# Refining a nanobody against YghW

The target is YghW, an uncharacterized protein from Escherichia coli O6:H1. The starting binder is a nanobody (VHH) that the model cannot seat on it with any confidence. All structures and binding outcomes here are predictions, with no affinity measurements behind them.

Target sequence: MNNHFGKGLMAGLKATHADSAVNVTKFCADYKRGFVLGYSHRMYEKTGDRQLSAWEAGILTRRYGLDKEMVMDFFRENNSCSTLRFFMAGYRLEN

Starting nanobody: QWQLVESGGGLVQAGGSLRLSCTASGFYAMPLRMGWYRQTAGNEREWVALIMLWQRMFYADSVKGRFTISRDNAKNTVYLQMNSLKPEDTAVYYCTANIPKEDQANTVEYWGQGTPVTVSS

A model of the two together, with the target as the first chain:
């Protein structure tokens, strides 16, 4: 019930497409953050492409109006600046 | 045949700690995800923690800062270190593992039998 991040995470891991910004306005920031991370990880599971997955997370973080600082840390843990760089590229491109 | 066996549950006083273990056998592939759920009497199972292939970890808000998930690939074991336990953490804890299908990116989700945890005040 109070696990909005977890609900978002599970939804993202199962999603075949990302929701539009309009459709997510009814969800809280914790849910949206979970969804972005779950969706990104699912994309990695499907494609094997860490850079594309980080890019998509950046796009969705901006699209959903989330604090990038709460999401971008997950892309530092790869011991590679390149995945964070792709996150930031997606974030900056999404208007 | 895939099999997940949990251990480490028991009775503990509030503020105490327990470490749950889940040992896997019969795997033909590395799990892409392993995690823990819990269930209180009369309620649906709720997600607690998840650890990904890359050691990336996620936690439910109710357990952040108190629980730590980890994974020992040499032993095919996932752990849940539970600290600062509260009576509301009382539940049956279930281990899960998501194993890739050979010809698809999809996974099969396996569940353990559960290990009970009781936290008294």
């Amino acid at each position: 019930m109070n696990n909005h991040f977890g609900k978002g995470l599970m939804a993202g891991l199962k999603a075949t497409h990302a929701d539009s910004a309009v459709n997510v306005t009814k969800f809280c920031a914790d849910y949206k953050r979970g969804f972005v991370l779950g969706y990104s990880h699912r994309m990695y599971e499907k494609t094997g492409d860490r850079q594309l997955s980080a890019w998509e997370a950046g796009i969705l973080t901006r699209r959903y109006g989330l604090d990038k600082e709460m999401v971008m840390d997950f892309f530092r843990e790869n011991n590679s600046c390149s995945t964070l760089r792709f996150f930031m590229a997606g974030y900056r491109l999404e208007n | 045949q895939w099999q997940l066996v949990e251990s480490g549950g028991g009775l503990v006083q509030a503020g105490g700690s327990l470490r749950l273990s889940c040992t896997a056998s019969g795997f033909y592939a590395m799990p892409l995800r392993m995690g823990w759920y819990r269930q209180t009497a009369g309620n649906e199972r709720e997600w607690v923690a998840l650890i990904m292939l890359w050691q990336r970890m996620f936690y439910a808000d109710s357990v952040k800062g108190r629980f730590t998930i980890s994974r020992d690939n040499a032993k095919n074991t996932v752990y849940l270190q539970m600290n600062s336990l509260k009576p509301e953490d009382t539940a049956v804890y279930y281990c899960t593992a998501n194993i890739p299908k050979e010809d698809q990116a999809n996974t099969v989700e396996y569940w353990g039998q559960g290990t009970p945890v009781t936290v008294s005040s």

Residues are numbered sequentially along each chain, not by an antibody scheme. Every replacement is in the nanobody, and each step is made on and compared with the baseline, the best design so far.

## Step 1: L50Q + R56Y

With L50Q + R56Y in CDR2, the design is no more likely to bind, by the model. Neither version has a reliable pose, so there are no contacts to interpret, and the baseline stays.

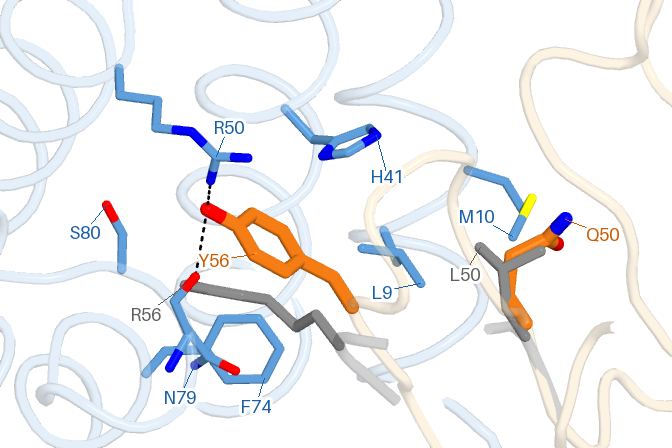
L50Q and R56Y are shown with old side chains in gray, new ones in orange and target residues, including L9, M10, H41 and F74, in blue. Only one of the repeated predictions is pictured each time, with dashes for its possible hydrogen bonds; the text follows the consensus of the predictions, so the two can differ.

## Step 2: R33L + W54N + R56T + N106E

Predicted binding stays equally unlikely after R33L + W54N + R56T + N106E. Removing two positive charges and adding a negative one across the three CDRs yields no settled interface, and the set is dropped.

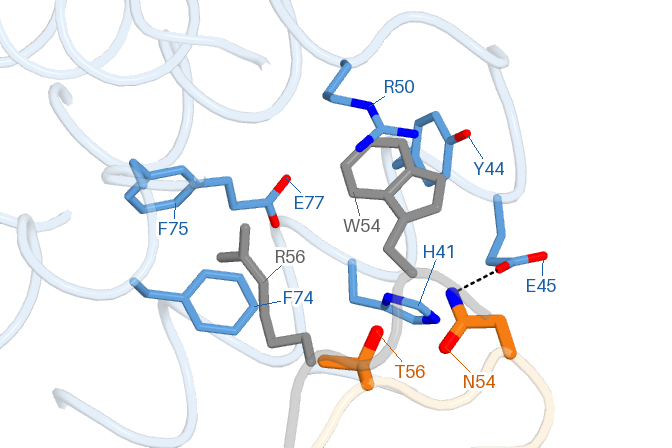
R56T and W54N appear with target residues including H41, Y44, R50 and F74.

## Step 3: M52N + A105E

M52N + A105E leaves the modelled prospects as poor as before. CDR2 and CDR3 each become more polar, but the nanobody still has no definite placement, so the starting design remains the baseline.

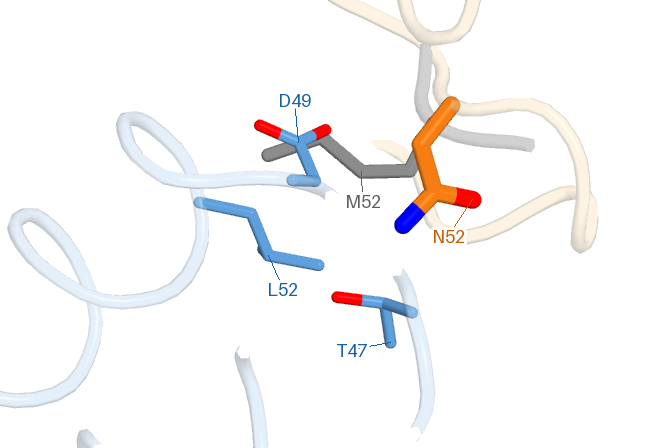
M52N is shown near target T47, D49 and L52, with the old binder laid onto the new pose.

## Step 4: M52L + W54D

M52L + W54D makes the design more likely to bind, by the model. A pose emerges with both CDR2 replacements at the interface: L52 rests against target H41, and D54 forms a salt bridge with target R50.

Leucine offers a compact nonpolar surface to the histidine ring, while aspartate supplies a countercharge for arginine that tryptophan cannot. Either could account for the gain, and both enter the baseline.

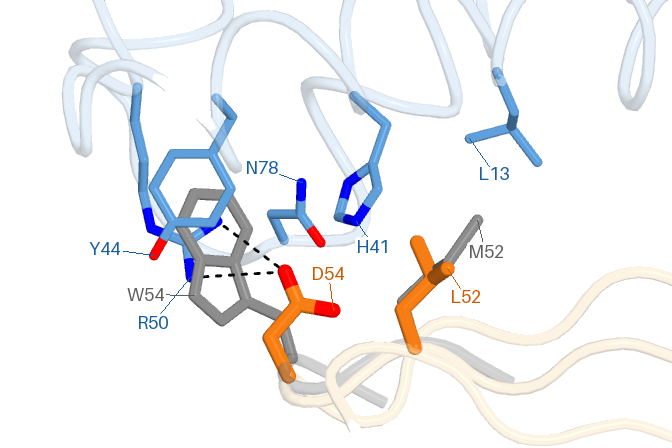
W54D and M52L are drawn with target L13, H41, Y44, R50 and N78.

## Step 5: R56T + A105D + T107V

The model rates binding more likely with R56T + A105D + T107V. In CDR2, R56 lies against target F74, whereas the shorter T56 has no lasting partner. In CDR3, position 105 keeps its backbone hydrogen bond to target R42, and position 107 still only grazes that arginine. Binder R33 also loses its packing against target E45.

These contacts do not explain the gain, though an acidic D105 near R42 may help electrostatically. All three replacements carry forward.

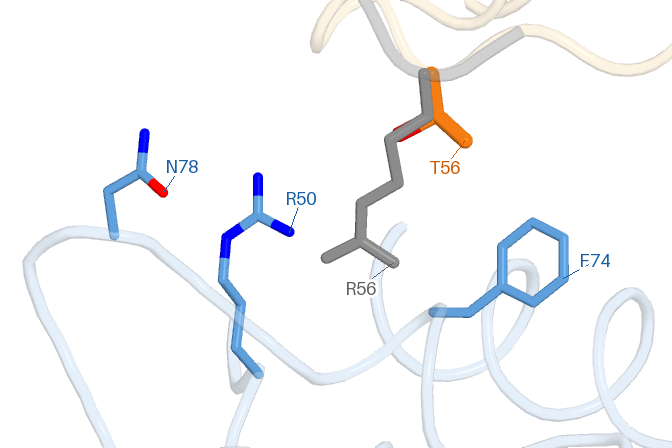
R56T is shown with target R50, F74 and N78.

## Step 6: M30K + L53S + N98G + P100L

After M30K + L53S + N98G + P100L, the design is about as likely to bind as the baseline, by the model. Positions 30, 53 and 98 have no stable target contact before or after, and L100 in CDR3 gains only a brush with target R42.

Elsewhere, binder R33 gains a hydrogen bond to the backbone of target L13, while binder E46 and L50 settle against target M1 and M10, respectively. Extra contacts need not improve a prediction, and the set is not kept.

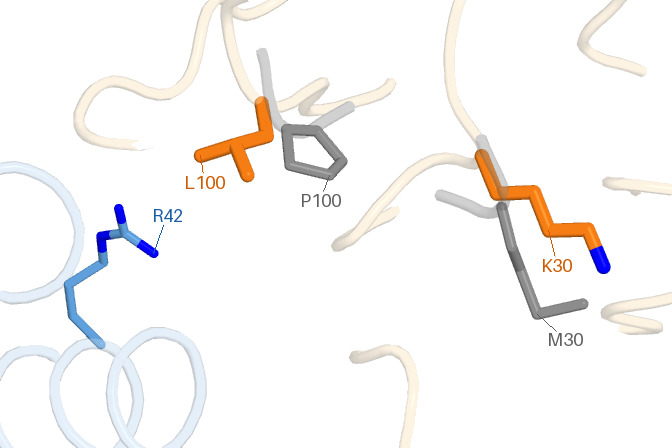
P100L and M30K appear with target R42.

## Step 7: L50V + L52N + D54E + V107M

L50V + L52N + D54E + V107M makes predicted binding far less likely, and the pose becomes unreliable. In the baseline, L52 meets target H41 and D54 pairs with target R50, while L50 and V107 touch the target only lightly.

Polar asparagine may be a poor substitute for leucine's packing, and glutamate's extra length may misplace the charge. The cause is not isolated, and the baseline stands.

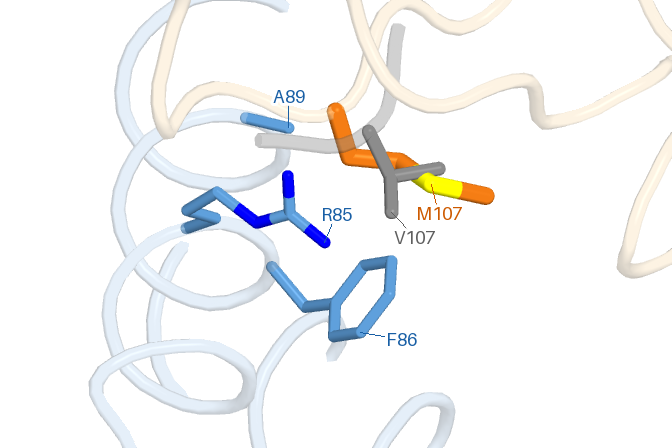
V107M is shown near target R85, F86 and A89, with the old binder superimposed on the new pose.

## Step 8: R33D + Q104I + V107W

With R33D + Q104I + V107W, the design is much less likely to bind, by the model, and loses its defined placement. Baseline R33, in CDR1, lies along target L13 and forms a salt bridge with target E45, despite the nearby positive charge of target R42.

Aspartate might suit R42, but would probably repel E45 and offer little surface to L13. The CDR3 replacements could also disturb Q104's backbone hydrogen bond to R42 or crowd that residue. None is kept.

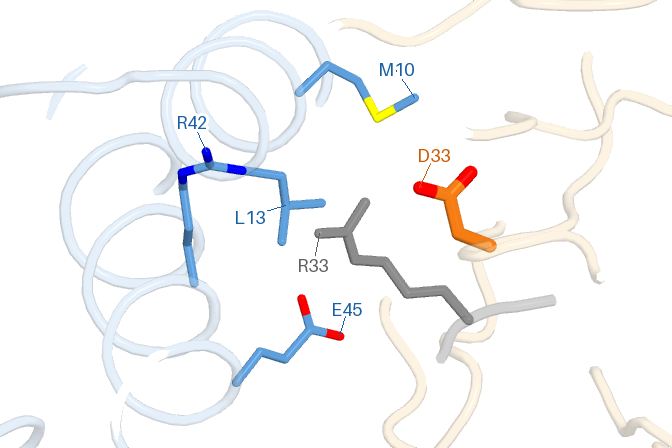
R33D is drawn with target M10, L13, R42 and E45.

## Step 9: F58Y + Y59I

The computed likelihood of binding falls sharply with F58Y + Y59I, leaving no dependable pose. In the baseline's CDR2, F58 nestles against target F5, L9 and F74, while Y59 just reaches F5.

Burying a tyrosine hydroxyl in this nonpolar patch could be costly, although isoleucine next door might instead shift the strand. The pair is discarded.

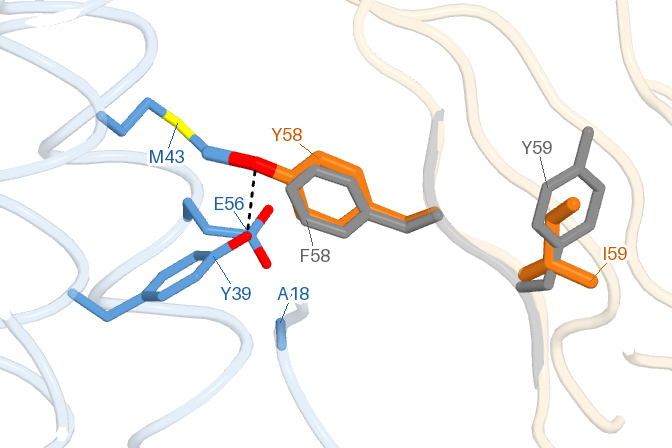
F58Y and Y59I appear with target A18, Y39, M43 and E56, with the old binder laid onto the new pose.

## Step 10: P31I + R33L + D54S + V108N

By the model, P31I + R33L + D54S + V108N is far less likely to bind, and its position is uncertain. P31 and V108 have no steady partners in the baseline, but R33 and D54 pair with target E45 and R50. Neutral side chains cannot form those salt bridges, which plausibly explains the drop. The baseline is unchanged.

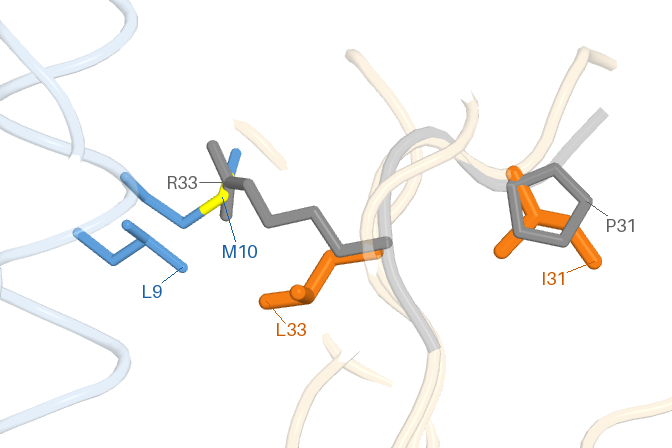
R33L and P31I are shown near target L9 and M10, with the old binder overlaid on the new pose.

## Step 11: L53S + K101D

L53S + K101D leaves the predicted chance of binding about the same. Neither position holds a target contact before or after, which may be why even a charge reversal in CDR3 is tolerated. Binder D54 adds packing against target R50, but the pair is not adopted.

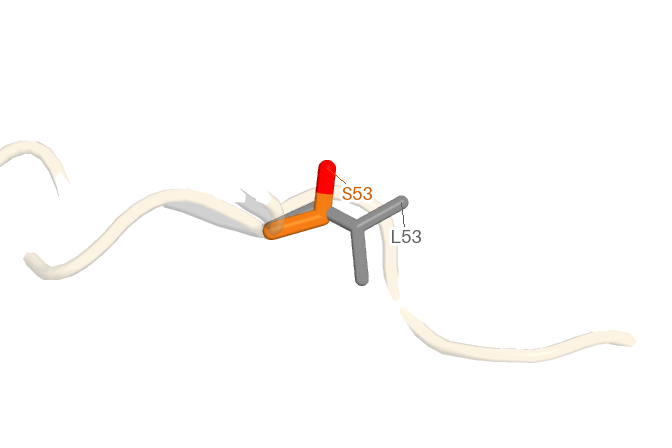
L53S is shown with no target residue close enough to draw.

## Step 12: L32H + R33L + L52E

Binding becomes much less likely in the model with L32H + R33L + L52E, and no clear pose survives. All three original residues touch the target: L32 and R33 engage E45, and L52 leans on H41 in the same helical stretch. Making both leucines polar while removing the arginine's charge probably spoils this fit, and the set is rejected.

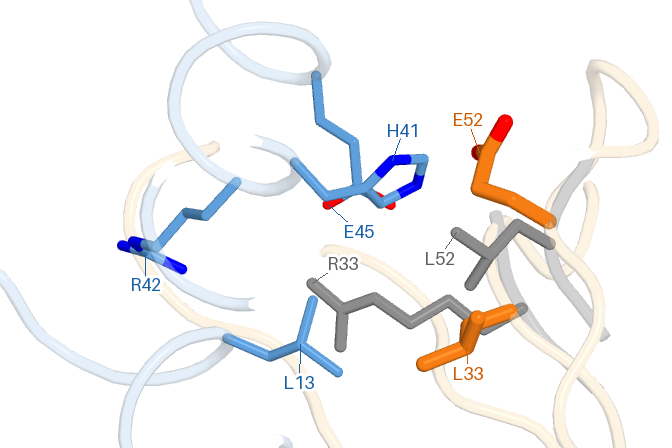
R33L and L52E are drawn with target L13, H41, R42 and E45.

## Step 13: R33L + D54T + M57R + E102L

R33L + D54T + M57R + E102L gives a design far less likely to bind, by the model, with no trustworthy placement. M57 and E102 lack stable contacts in the baseline, so suspicion falls, as in step 10, on losing the salt bridges to target E45 and R50. Nothing carries forward.

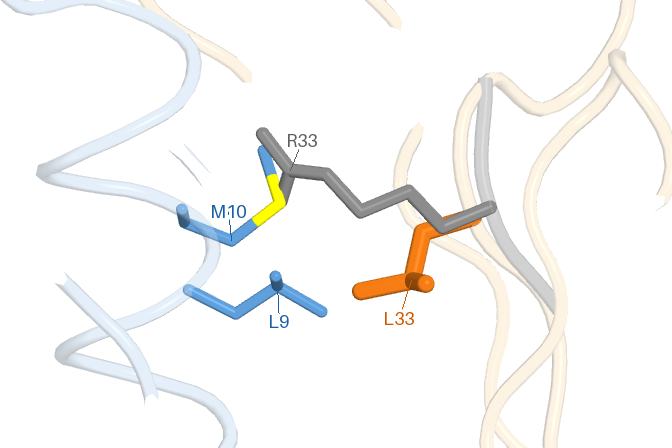
R33L appears near target L9 and M10, with the old binder laid onto the new pose.

## Step 14: M30K + L53S + M57K + E102R

With M30K + L53S + M57K + E102R, the model finds binding more likely. None of these CDR positions contacts the target steadily before or after, so direct contacts offer no explanation.

The loops become less greasy and more positive, which might alter their shape or longer-range electrostatics. M30K and L53S also appear in earlier sets with no net effect, but no variant isolates the source of the gain. All four join the baseline.

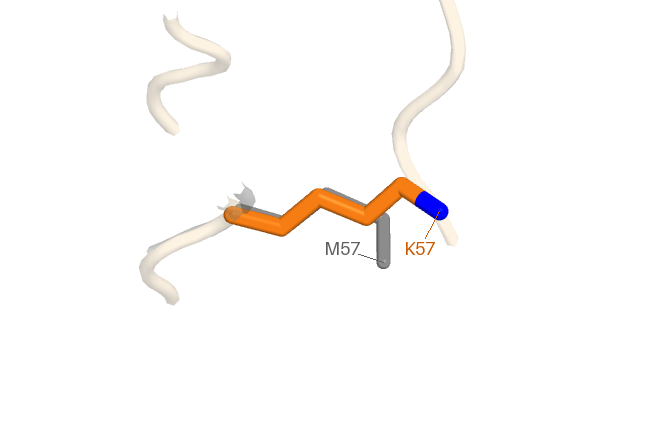
M57K is shown with no target residue near enough to include.

## Step 15: R33L + V108N

R33L + V108N is predicted to be far less likely to bind, and the pose is no longer secure. Baseline V108 has no lasting target contact, whereas R33 engages target L13 and E45. Leucine could supply nonpolar packing but not the salt bridge, a likely reason for the loss. The baseline holds.

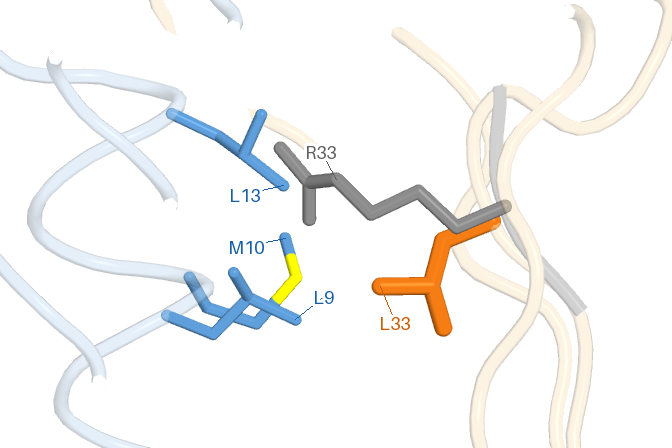
R33L is shown with target L9, M10 and L13, with the old binder superimposed on the new pose.

## Step 16: R33L + E109Q

The modelled chance of binding drops steeply with R33L + E109Q, again without a reliable pose. E109, in CDR3, makes no steady contact in the baseline, and the pair is dropped. R33 is never replaced alone, but losses with such varied companions suggest that its pairing with target E45 matters.

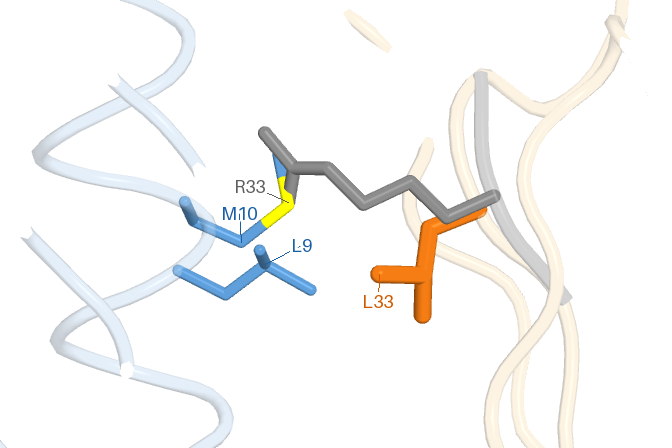
R33L is drawn near target L9 and M10, with the old binder overlaid on the new pose.

## The resulting design

The best design is that of step 14, carrying M30K + M52L + L53S + W54D + R56T + M57K + E102R + A105D + T107V. By the model, it is far more likely to bind than the start, although confidence in its interface is moderate.

Final nanobody: QWQLVESGGGLVQAGGSLRLSCTASGFYAKPLRMGWYRQTAGNEREWVALILSDQTKFYADSVKGRFTISRDNAKNTVYLQMNSLKPEDTAVYYCTANIPKRDQDNVVEYWGQGTPVTVSS

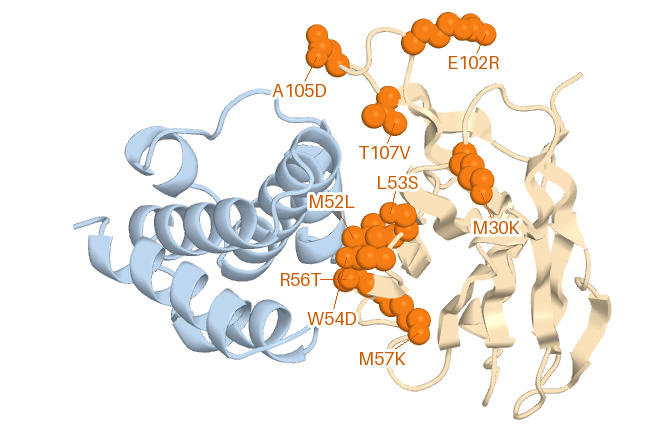
The whole final complex shows the target in pale blue and the binder in pale orange, with side chains that differ from the start as orange spheres.

## What YghW wants from a binder

The predictions favor aromatic side chains against the target's nonpolar helical surface. Framework W47 covers target F5, G6, L9 and M10 and makes a backbone hydrogen bond to target N3, while binder F58 meets target F5, L9, L37 and F74.

They also favor matched charges, with binder R33 facing target E45 and binder D54 facing target R50. Binder leucines 32 and 52 lie against target E45 and H41. Binder Q104 and D105 hold target R42 through backbone hydrogen bonds, so side-chain needs there are less clear. Two like-charge approaches remain: binder R33 near target R42, and binder D61 near target D30.

Polar or positive residues are accommodated at the noncontacting binder positions 30, 53, 57 and 102. The predictions disfavor sets that remove R33, replace D54, make position 52 polar, or alter F58 and Y59 together, though each of these lessons rests on combined replacements.